# Designing a minibinder against a RelE/ParE family toxin

The target is a RelE/ParE family toxin from a type II toxin-antitoxin system, or possibly one domain of it. The binding site combines a helical stretch with a nearby loop, each offering hydrophobic side chains and an arginine.

Target sequence: MKFDFHEEAEKEFFATIEYYEECQIGLGLRFSKEVYATIQRICEYPHAWSQIDPKTRRCLTTRFPYGILYRITENKILIMAVMNLFRKPGYWKNR

Starting binder, 65 residues: QINYKDYDGPTMFFDADDLSEENVKKIIENGKGTEFTDEDGFDWVVYEVEEEGDTFRATAQLIKR

Computed backbone of the complex, before any changes:
Amino acid sequence: MKFDFHEEAEKEFFATIEYYEECQIGLGLRFSKEVYATIQRICEYPHAWSQIDPKTRRCLTTRFPYGILYRITENKILIMAVMNLFRKPGYWKNR
Amino acid sequence: QINYKDYDGPTMFFDADDLSEENVKKIIENGKGTEFTDEDGFDWVVYEVEEEGDTFRATAQLIKR
Repeated sequence: MKFDFHEEAEKEFFATIEYYEECQIGLGLRFSKEVYATIQRICEYPHAWSQIDPKTRRCLTTRFPYGILYRITENKILIMAVMNLFRKPGYWKNR
Repeated sequence: QINYKDYDGPTMFFDADDLSEENVKKIIENGKGTEFTDEDGFDWVVYEVEEEGDTFRATAQLIKR
């Protein structure tokens, strides 16, 4: 199954990569690789991951404390958020 | 002397399966406060260990420079 980022989720993803690279060179690359690996798992098994509301599912990254929030449309995955697990939930619902 | 726990770096999770045998042993023996270097050369300090059956998940903070 193919995927796209919601515009705000894509901005969030790249901003987070920059944050990690500012912490230490190479850490943003590790983060981005893990996010794409998580998205690949979502695309392979779109219904395997927990629902957090009627339309939205969440698949967790492994080492980074992030949830990849997504919705399944007809034949596509829409990435709604790259969410820090310590952030208040719900900000992505208006996307 | 320097307490690496005072560093304000990002947090990550480490499952036992993702760690070298040496690092697993360190964390099991010392728990919270364990410092280790991962396979990519980043340095971490453990601030929480959650046991999950016969394995664990450590929560660690990056030690900057």

Everything said here about structures and binding comes from computational prediction rather than measurement.

In the starting model, binder Pro10, Phe42, Leu62 and Lys64 lie along the target's helical stretch, from Tyr20 to Arg30, and binder Asp38 and Asp40 form salt bridges with target Arg30. The binder's first strand meets the target loop at Arg63, Phe64 and Pro65. Each step modifies the current lead, meaning the best design so far.

## The surface around target Cys23

Step 1 is Pro10→Leu/Phe14→Arg, which seems to disfavor complex formation relative to the starting design. Binder Pro10 sits in a loop against target Tyr20 and Cys23, while Phe14, on the first strand, only grazes target Arg63. The variant cannot be placed reliably. Losing proline's rigidity or putting a positive charge near Arg63 could be responsible, and neither substitution is kept.

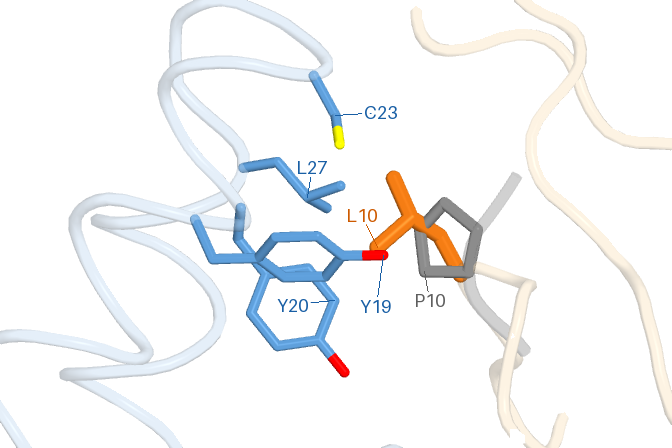
Pro10→Leu beside target Tyr19, Tyr20, Cys23 and Leu27, with the old side chain gray, the new one orange and target residues blue. Throughout, dashed lines are the polar contacts of just the one model drawn; the text counts only contacts that most of the models share.

In step 2, the model says Leu62→Gln weakens the interface. This leucine on the binder's fourth strand rests against target Cys23 and Gln24, and glutamine yields no dependable binding mode. A polar amide is probably a poor replacement for that nonpolar contact, so leucine stays.

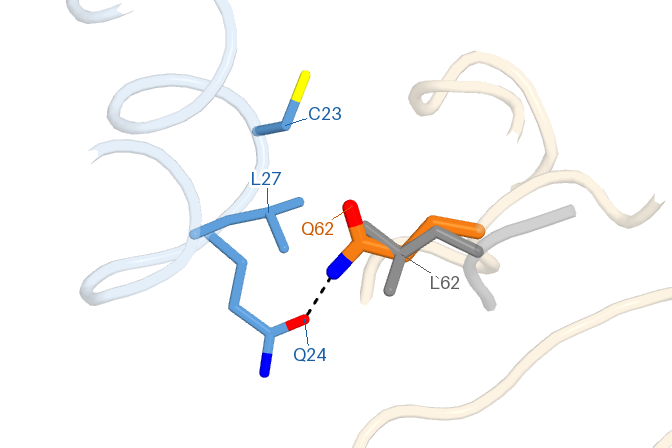
Leu62→Gln near target Cys23, Gln24 and Leu27.

## Around target Arg63 and Arg30

Step 3 makes the substitution Asp18→Ser, and the predicted hold on the target is tighter. This binder loop position already has a backbone hydrogen bond to target Arg63. Serine keeps it and adds a hydrogen bond through its hydroxyl, which may explain the gain despite the lost negative charge. This becomes the current lead.

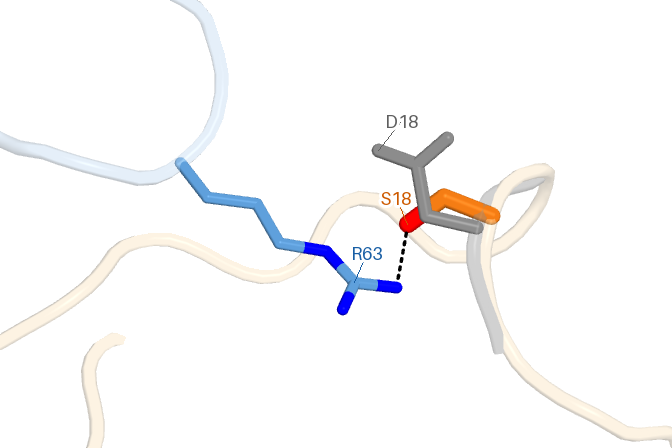
Asp18→Ser beside target Arg63.

Step 4 is Ile2→Phe/Glu39→His/Phe42→Ala, and its computed effect on binding is strongly negative. In the current lead, Ile2 has no stable contact, loop residue Glu39 forms a salt bridge with target Arg63, and Phe42 on the third strand covers target Gln24, Gly26 and Leu27. Removing both a charge pair and a broad ring plausibly explains why no convincing complex emerges. The set is dropped.

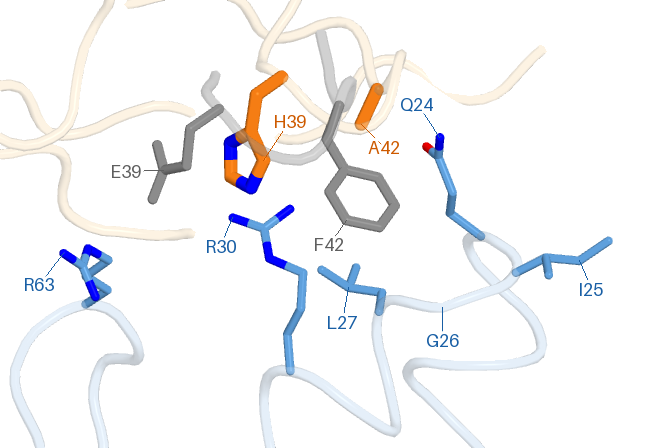
Phe42→Ala and Glu39→His with target Gln24 through Leu27, Arg30 and Arg63.

In step 5, Glu39→Gln alone appears highly detrimental to predicted binding. Glutamine has nearly the same shape but cannot form the salt bridge to target Arg63, and the binder's placement becomes uncertain. This suggests the charge matters in this lead, which keeps Glu39.

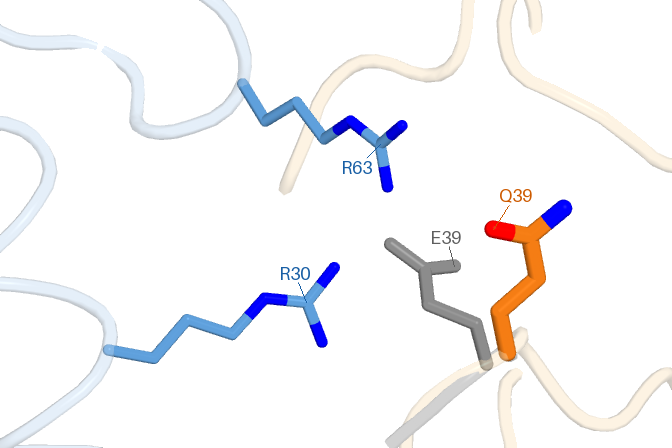
Glu39→Gln with target Arg30 and Arg63.

Step 6, Phe14→Trp/Asp38→Glu, is predicted to give a much worse binder. In the current lead, Phe14 leans on target Arg63, and Asp38 on the second strand pairs with target Arg30. Both replacements have similar chemistry but are larger, so crowding or a misplaced charge is possible. There is no trustworthy complex in which to check, and both are discarded.

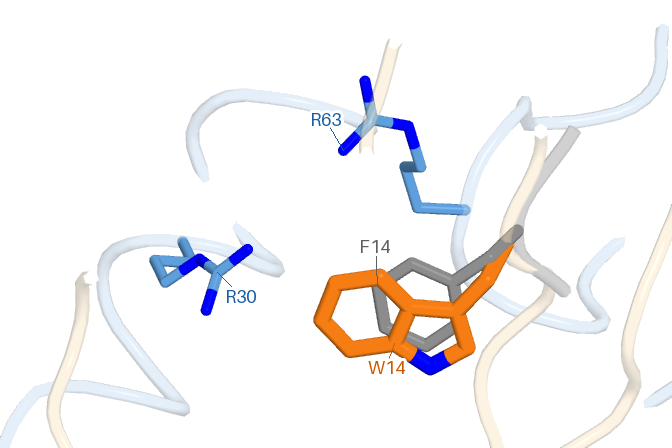
Phe14→Trp with target Arg30 and Arg63.

## The first strand and the surrounding surface

Step 7 is Thr11→Val/Met12→Gln/Lys64→Ile, which in the model favors complex formation relative to the current lead. Binder Thr11 only brushes target Pro65, whereas the nonpolar valine settles against Pro65 and Phe86. Binder Gln12 gives up methionine's contact with target Leu27, stays against Arg63 and Phe64, and hydrogen bonds to Arg30. Binder Ile64 touches target Cys23, as lysine does.

Elsewhere, binder Tyr4 reaches target Phe86, and Pro10 adds target Tyr19 and Leu27. Target Arg63 loses its Phe14 packing, Ser18 backbone bond and Glu39 salt bridge. No single substitution can be credited, and all three enter the current lead.

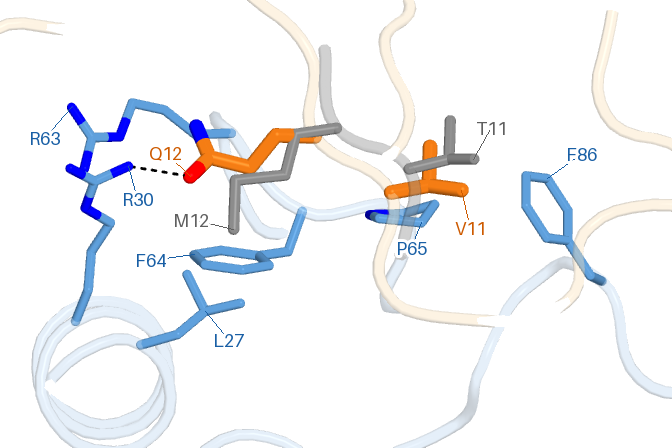
Met12→Gln and Thr11→Val with target Leu27, Arg30, Arg63, Phe64, Pro65 and Phe86.

In step 8, the model says Lys32→Glu weakens the interface. Neither side chain at this binder loop position makes lasting contact with the target, so the contacts do not explain the result. Lys32 stays.

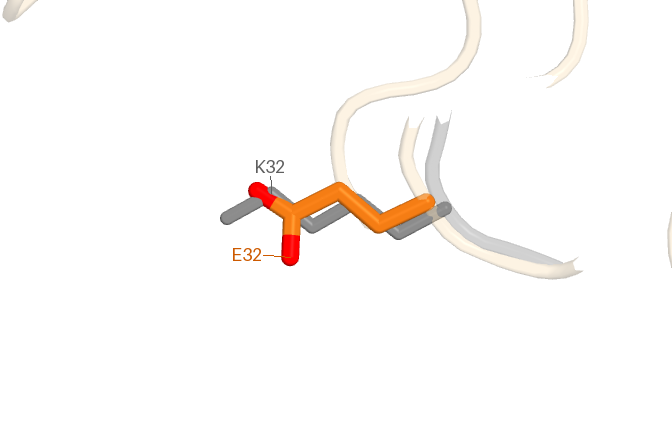
Lys32→Glu, with no target residue close enough to be drawn.

Step 9 brings Phe13→Leu/Phe42→Tyr/Arg57→Trp, and the predicted hold is far looser. Binder Phe13 pairs its backbone with that of target Arg63 and lies against Arg63, Phe64 and Pro65. Binder Phe42 covers target Gln24, Gly26, Leu27 and Arg30, while Arg57 on the fourth strand skims target Thr62. Leucine may cover the loop less well, or tyrosine's hydroxyl may not fit, but the variant docks too uncertainly to tell. It is set aside.

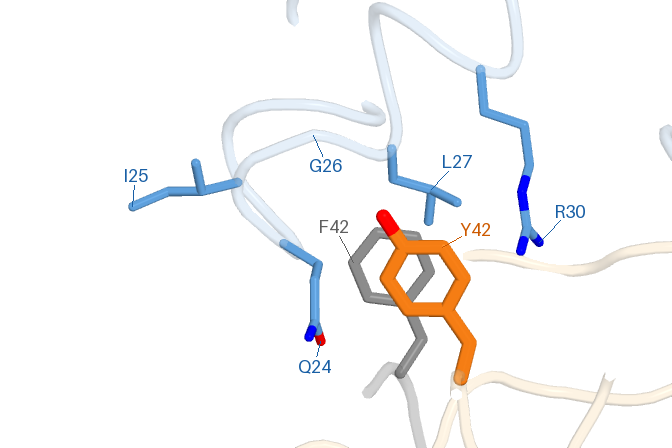
Phe42→Tyr with target Gln24 through Leu27 and Arg30.

Step 10 is Gln12→Met/Lys32→Glu, and its computed effect is negative. Methionine regains target Leu27 but loses the hydrogen bond to Arg30. The binder shifts, recovering the Phe14, Ser18 and Glu39 contacts with target Arg63 while losing some packing at Pro10, Val11 and Phe13. Since Lys32→Glu, still out of contact, is unfavorable alone, methionine cannot be singled out. The lead is unchanged.

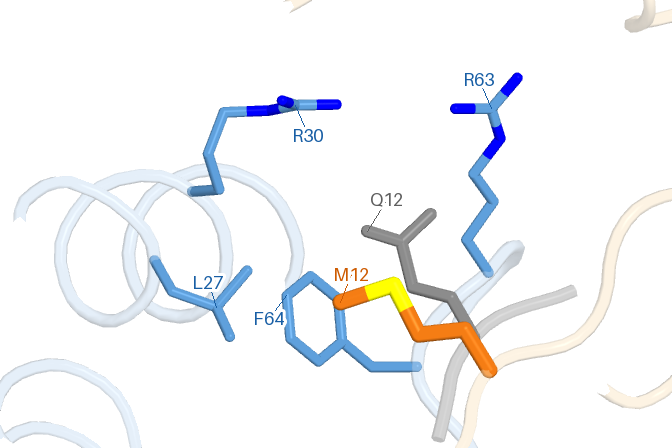
Gln12→Met with target Leu27, Arg30, Arg63 and Phe64.

In step 11, Ile2→Val/Gly9→Asp/Pro10→Thr appears detrimental to modelled binding. All three are in binder loop regions. Asp9 gains hydrogen bonds to target Tyr19 and Tyr20, but Val2 loses isoleucine's contact with target Leu85 and Phe86. Thr10 scarcely meets the surface that proline covers at target Tyr19, Tyr20, Cys23 and Leu27, and binder Phe13 and Trp44 lose packing too. The new polar contacts, including a restored Glu39 salt bridge, apparently do not compensate, and the set is dropped.

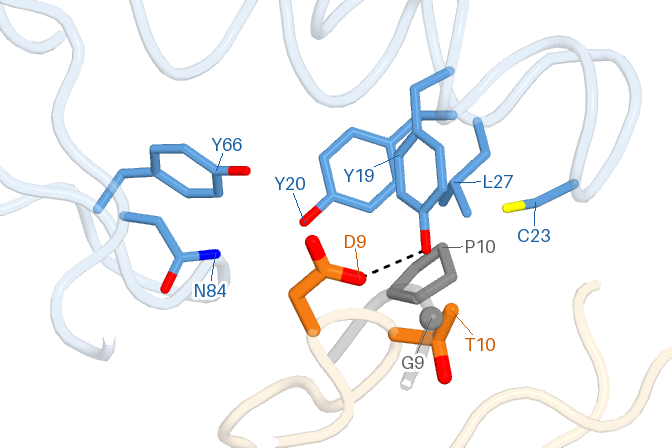
Pro10→Thr and Gly9→Asp with target residues including Tyr19, Tyr20, Cys23 and Leu27.

Step 12, Gln12→Glu/Phe42→Gln, is expected to give a much worse binder. Glutamate might seem a natural partner for target Arg30, to which binder Gln12 hydrogen bonds, but the position also lies against target Phe64, where burying a charge could be costly. Losing the binder's Phe42 ring is at least as plausible a cause. No credible complex results, and neither is kept.

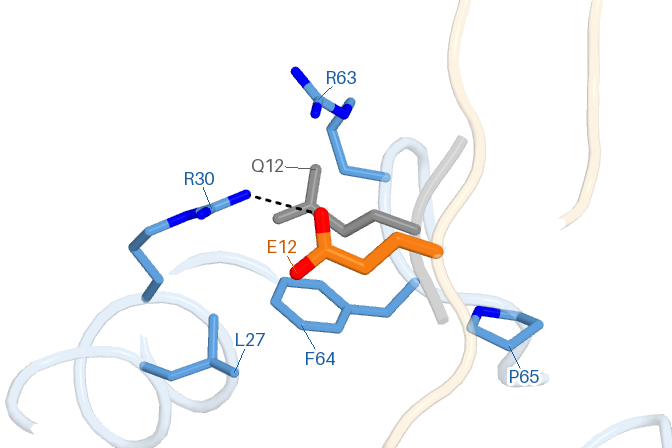
Gln12→Glu with target Leu27, Arg30, Arg63, Phe64 and Pro65.

## The third and fourth strands

Step 13 is Arg57→Lys/Thr59→Leu, which seems to favor the modelled complex relative to the current lead. On the binder's fourth strand, Lys57 loses arginine's glancing contact with target Thr62, and position 59 has no steady contact before or after. The binder shifts so that Phe14, the Ser18 backbone and Glu39 engage target Arg63 again, while Val11, Phe13 and Trp44 lose contact with target Pro65, Phe64 and Leu27, respectively. The benefit is presumably indirect, and both substitutions are carried forward.

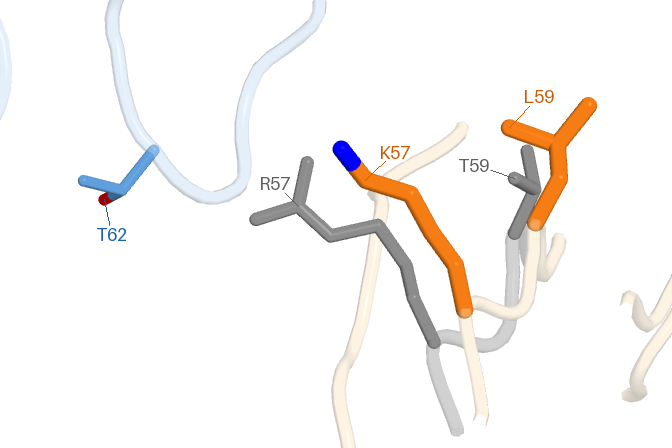
Arg57→Lys and Thr59→Leu with target Thr62.

In step 14, the model says Phe42→Tyr/Trp44→Tyr greatly weakens the interface. Binder Phe42 still covers its patch around target Gly26, whereas its strand neighbor Trp44 hardly reaches target Arg30. The variant has no reliable placement and is rejected. As in step 9, an unwelcome hydroxyl is a candidate cause, though losing tryptophan could also disturb the binder's own sheet.

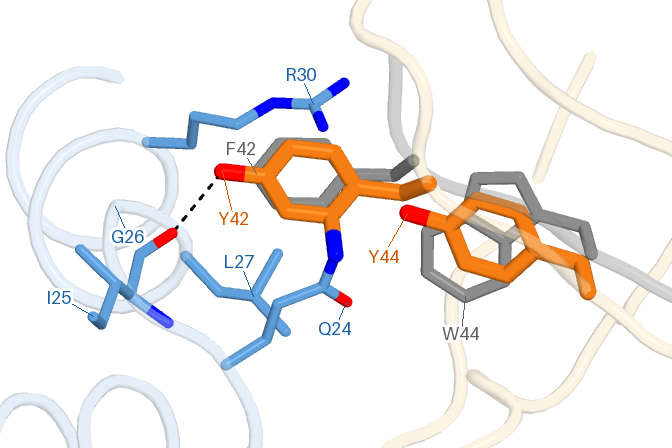
Phe42→Tyr and Trp44→Tyr with target Gln24 through Leu27 and Arg30.

Step 15 makes the substitutions Phe42→Asn/Ile63→Glu, and the predicted hold is much looser. Asparagine is small and polar for the patch that binder Phe42 covers, and glutamate puts a charge in a binder loop where isoleucine lightly touches target Gln24. Lost hydrophobic packing may be why no clear complex is found. The lead stays as it is.

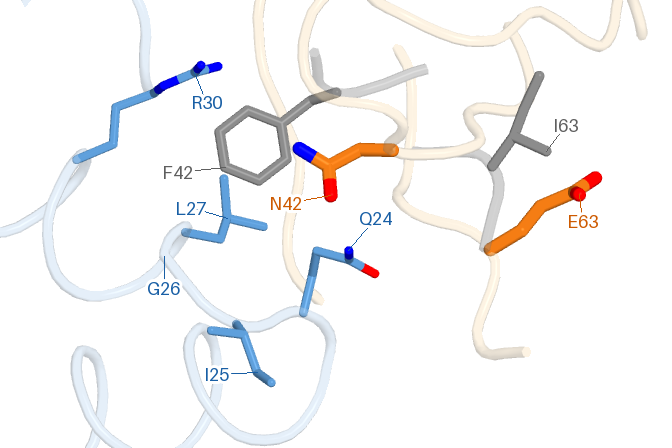
Phe42→Asn and Ile63→Glu with target Gln24 through Leu27 and Arg30.

Step 16 is Leu62→Asn, and its computed effect is negative. Binder Leu62 now only brushes target Cys23, Gln24 and Leu27. Asparagine rests on Leu27 and hydrogen bonds to Gln24, which also gains bonds from the backbone of binder Gly41 and Asp43. However, the binder shifts and loses its Phe14, Ser18 and Glu39 contacts with target Arg63. That looks like a poor exchange, and leucine is retained.

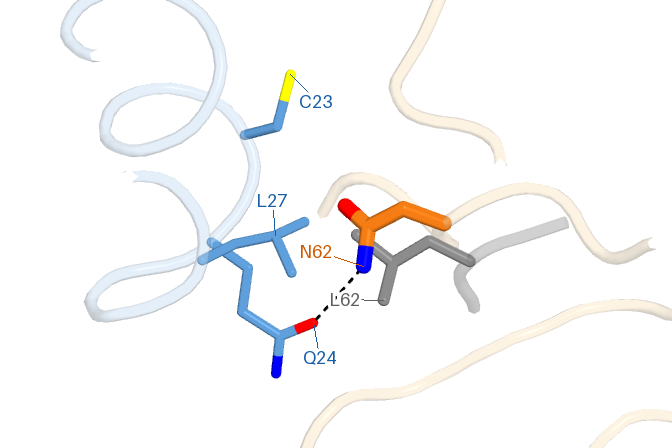
Leu62→Asn with target Cys23, Gln24 and Leu27.

## The whole interface

The best design is the lead from step 13, carrying Thr11→Val/Met12→Gln/Asp18→Ser/Arg57→Lys/Thr59→Leu/Lys64→Ile. It is predicted to bind far better than the start, with a confidently modelled interface.

Final sequence: QINYKDYDGPVQFFDADSLSEENVKKIIENGKGTEFTDEDGFDWVVYEVEEEGDTFKALAQLIIR

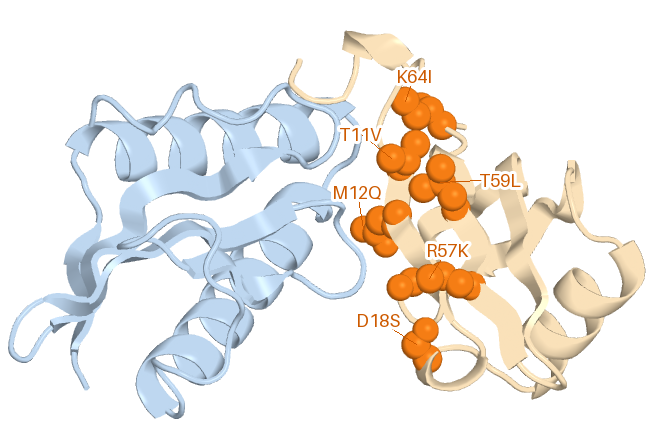
The final complex, with the target pale blue, the binder pale orange and side chains that differ from the start as orange spheres.

The predictions favor a binder that covers the helical stretch with nonpolar rings: Pro10 against target Tyr20, Cys23 and Leu27, and Phe42 over target Gln24, Gly26, Leu27 and Arg30. Every variant lacking Phe42 fares far worse, although none changes it alone. On the first strand, they favor Phe13 pairing its backbone with target Arg63 and covering Pro65, with a nonpolar Val11 against target Phe86. Binder Ile2 adds packing at target Thr16, Tyr66 and Asn84.

They also favor acidic and hydrogen-bonding partners for both arginines. Target Arg30 takes binder Asp38, Asp40 and the neutral Gln12, while target Arg63 takes binder Glu39 and the Ser18 backbone, with Phe14 alongside. Of the retained substitutions, only Asp18→Ser is shown to help by itself.

The models argue against neutralizing binder Glu39, putting an amide at position 62, reversing the charge at Lys32, or trading nonpolar packing for extra hydrogen bonds.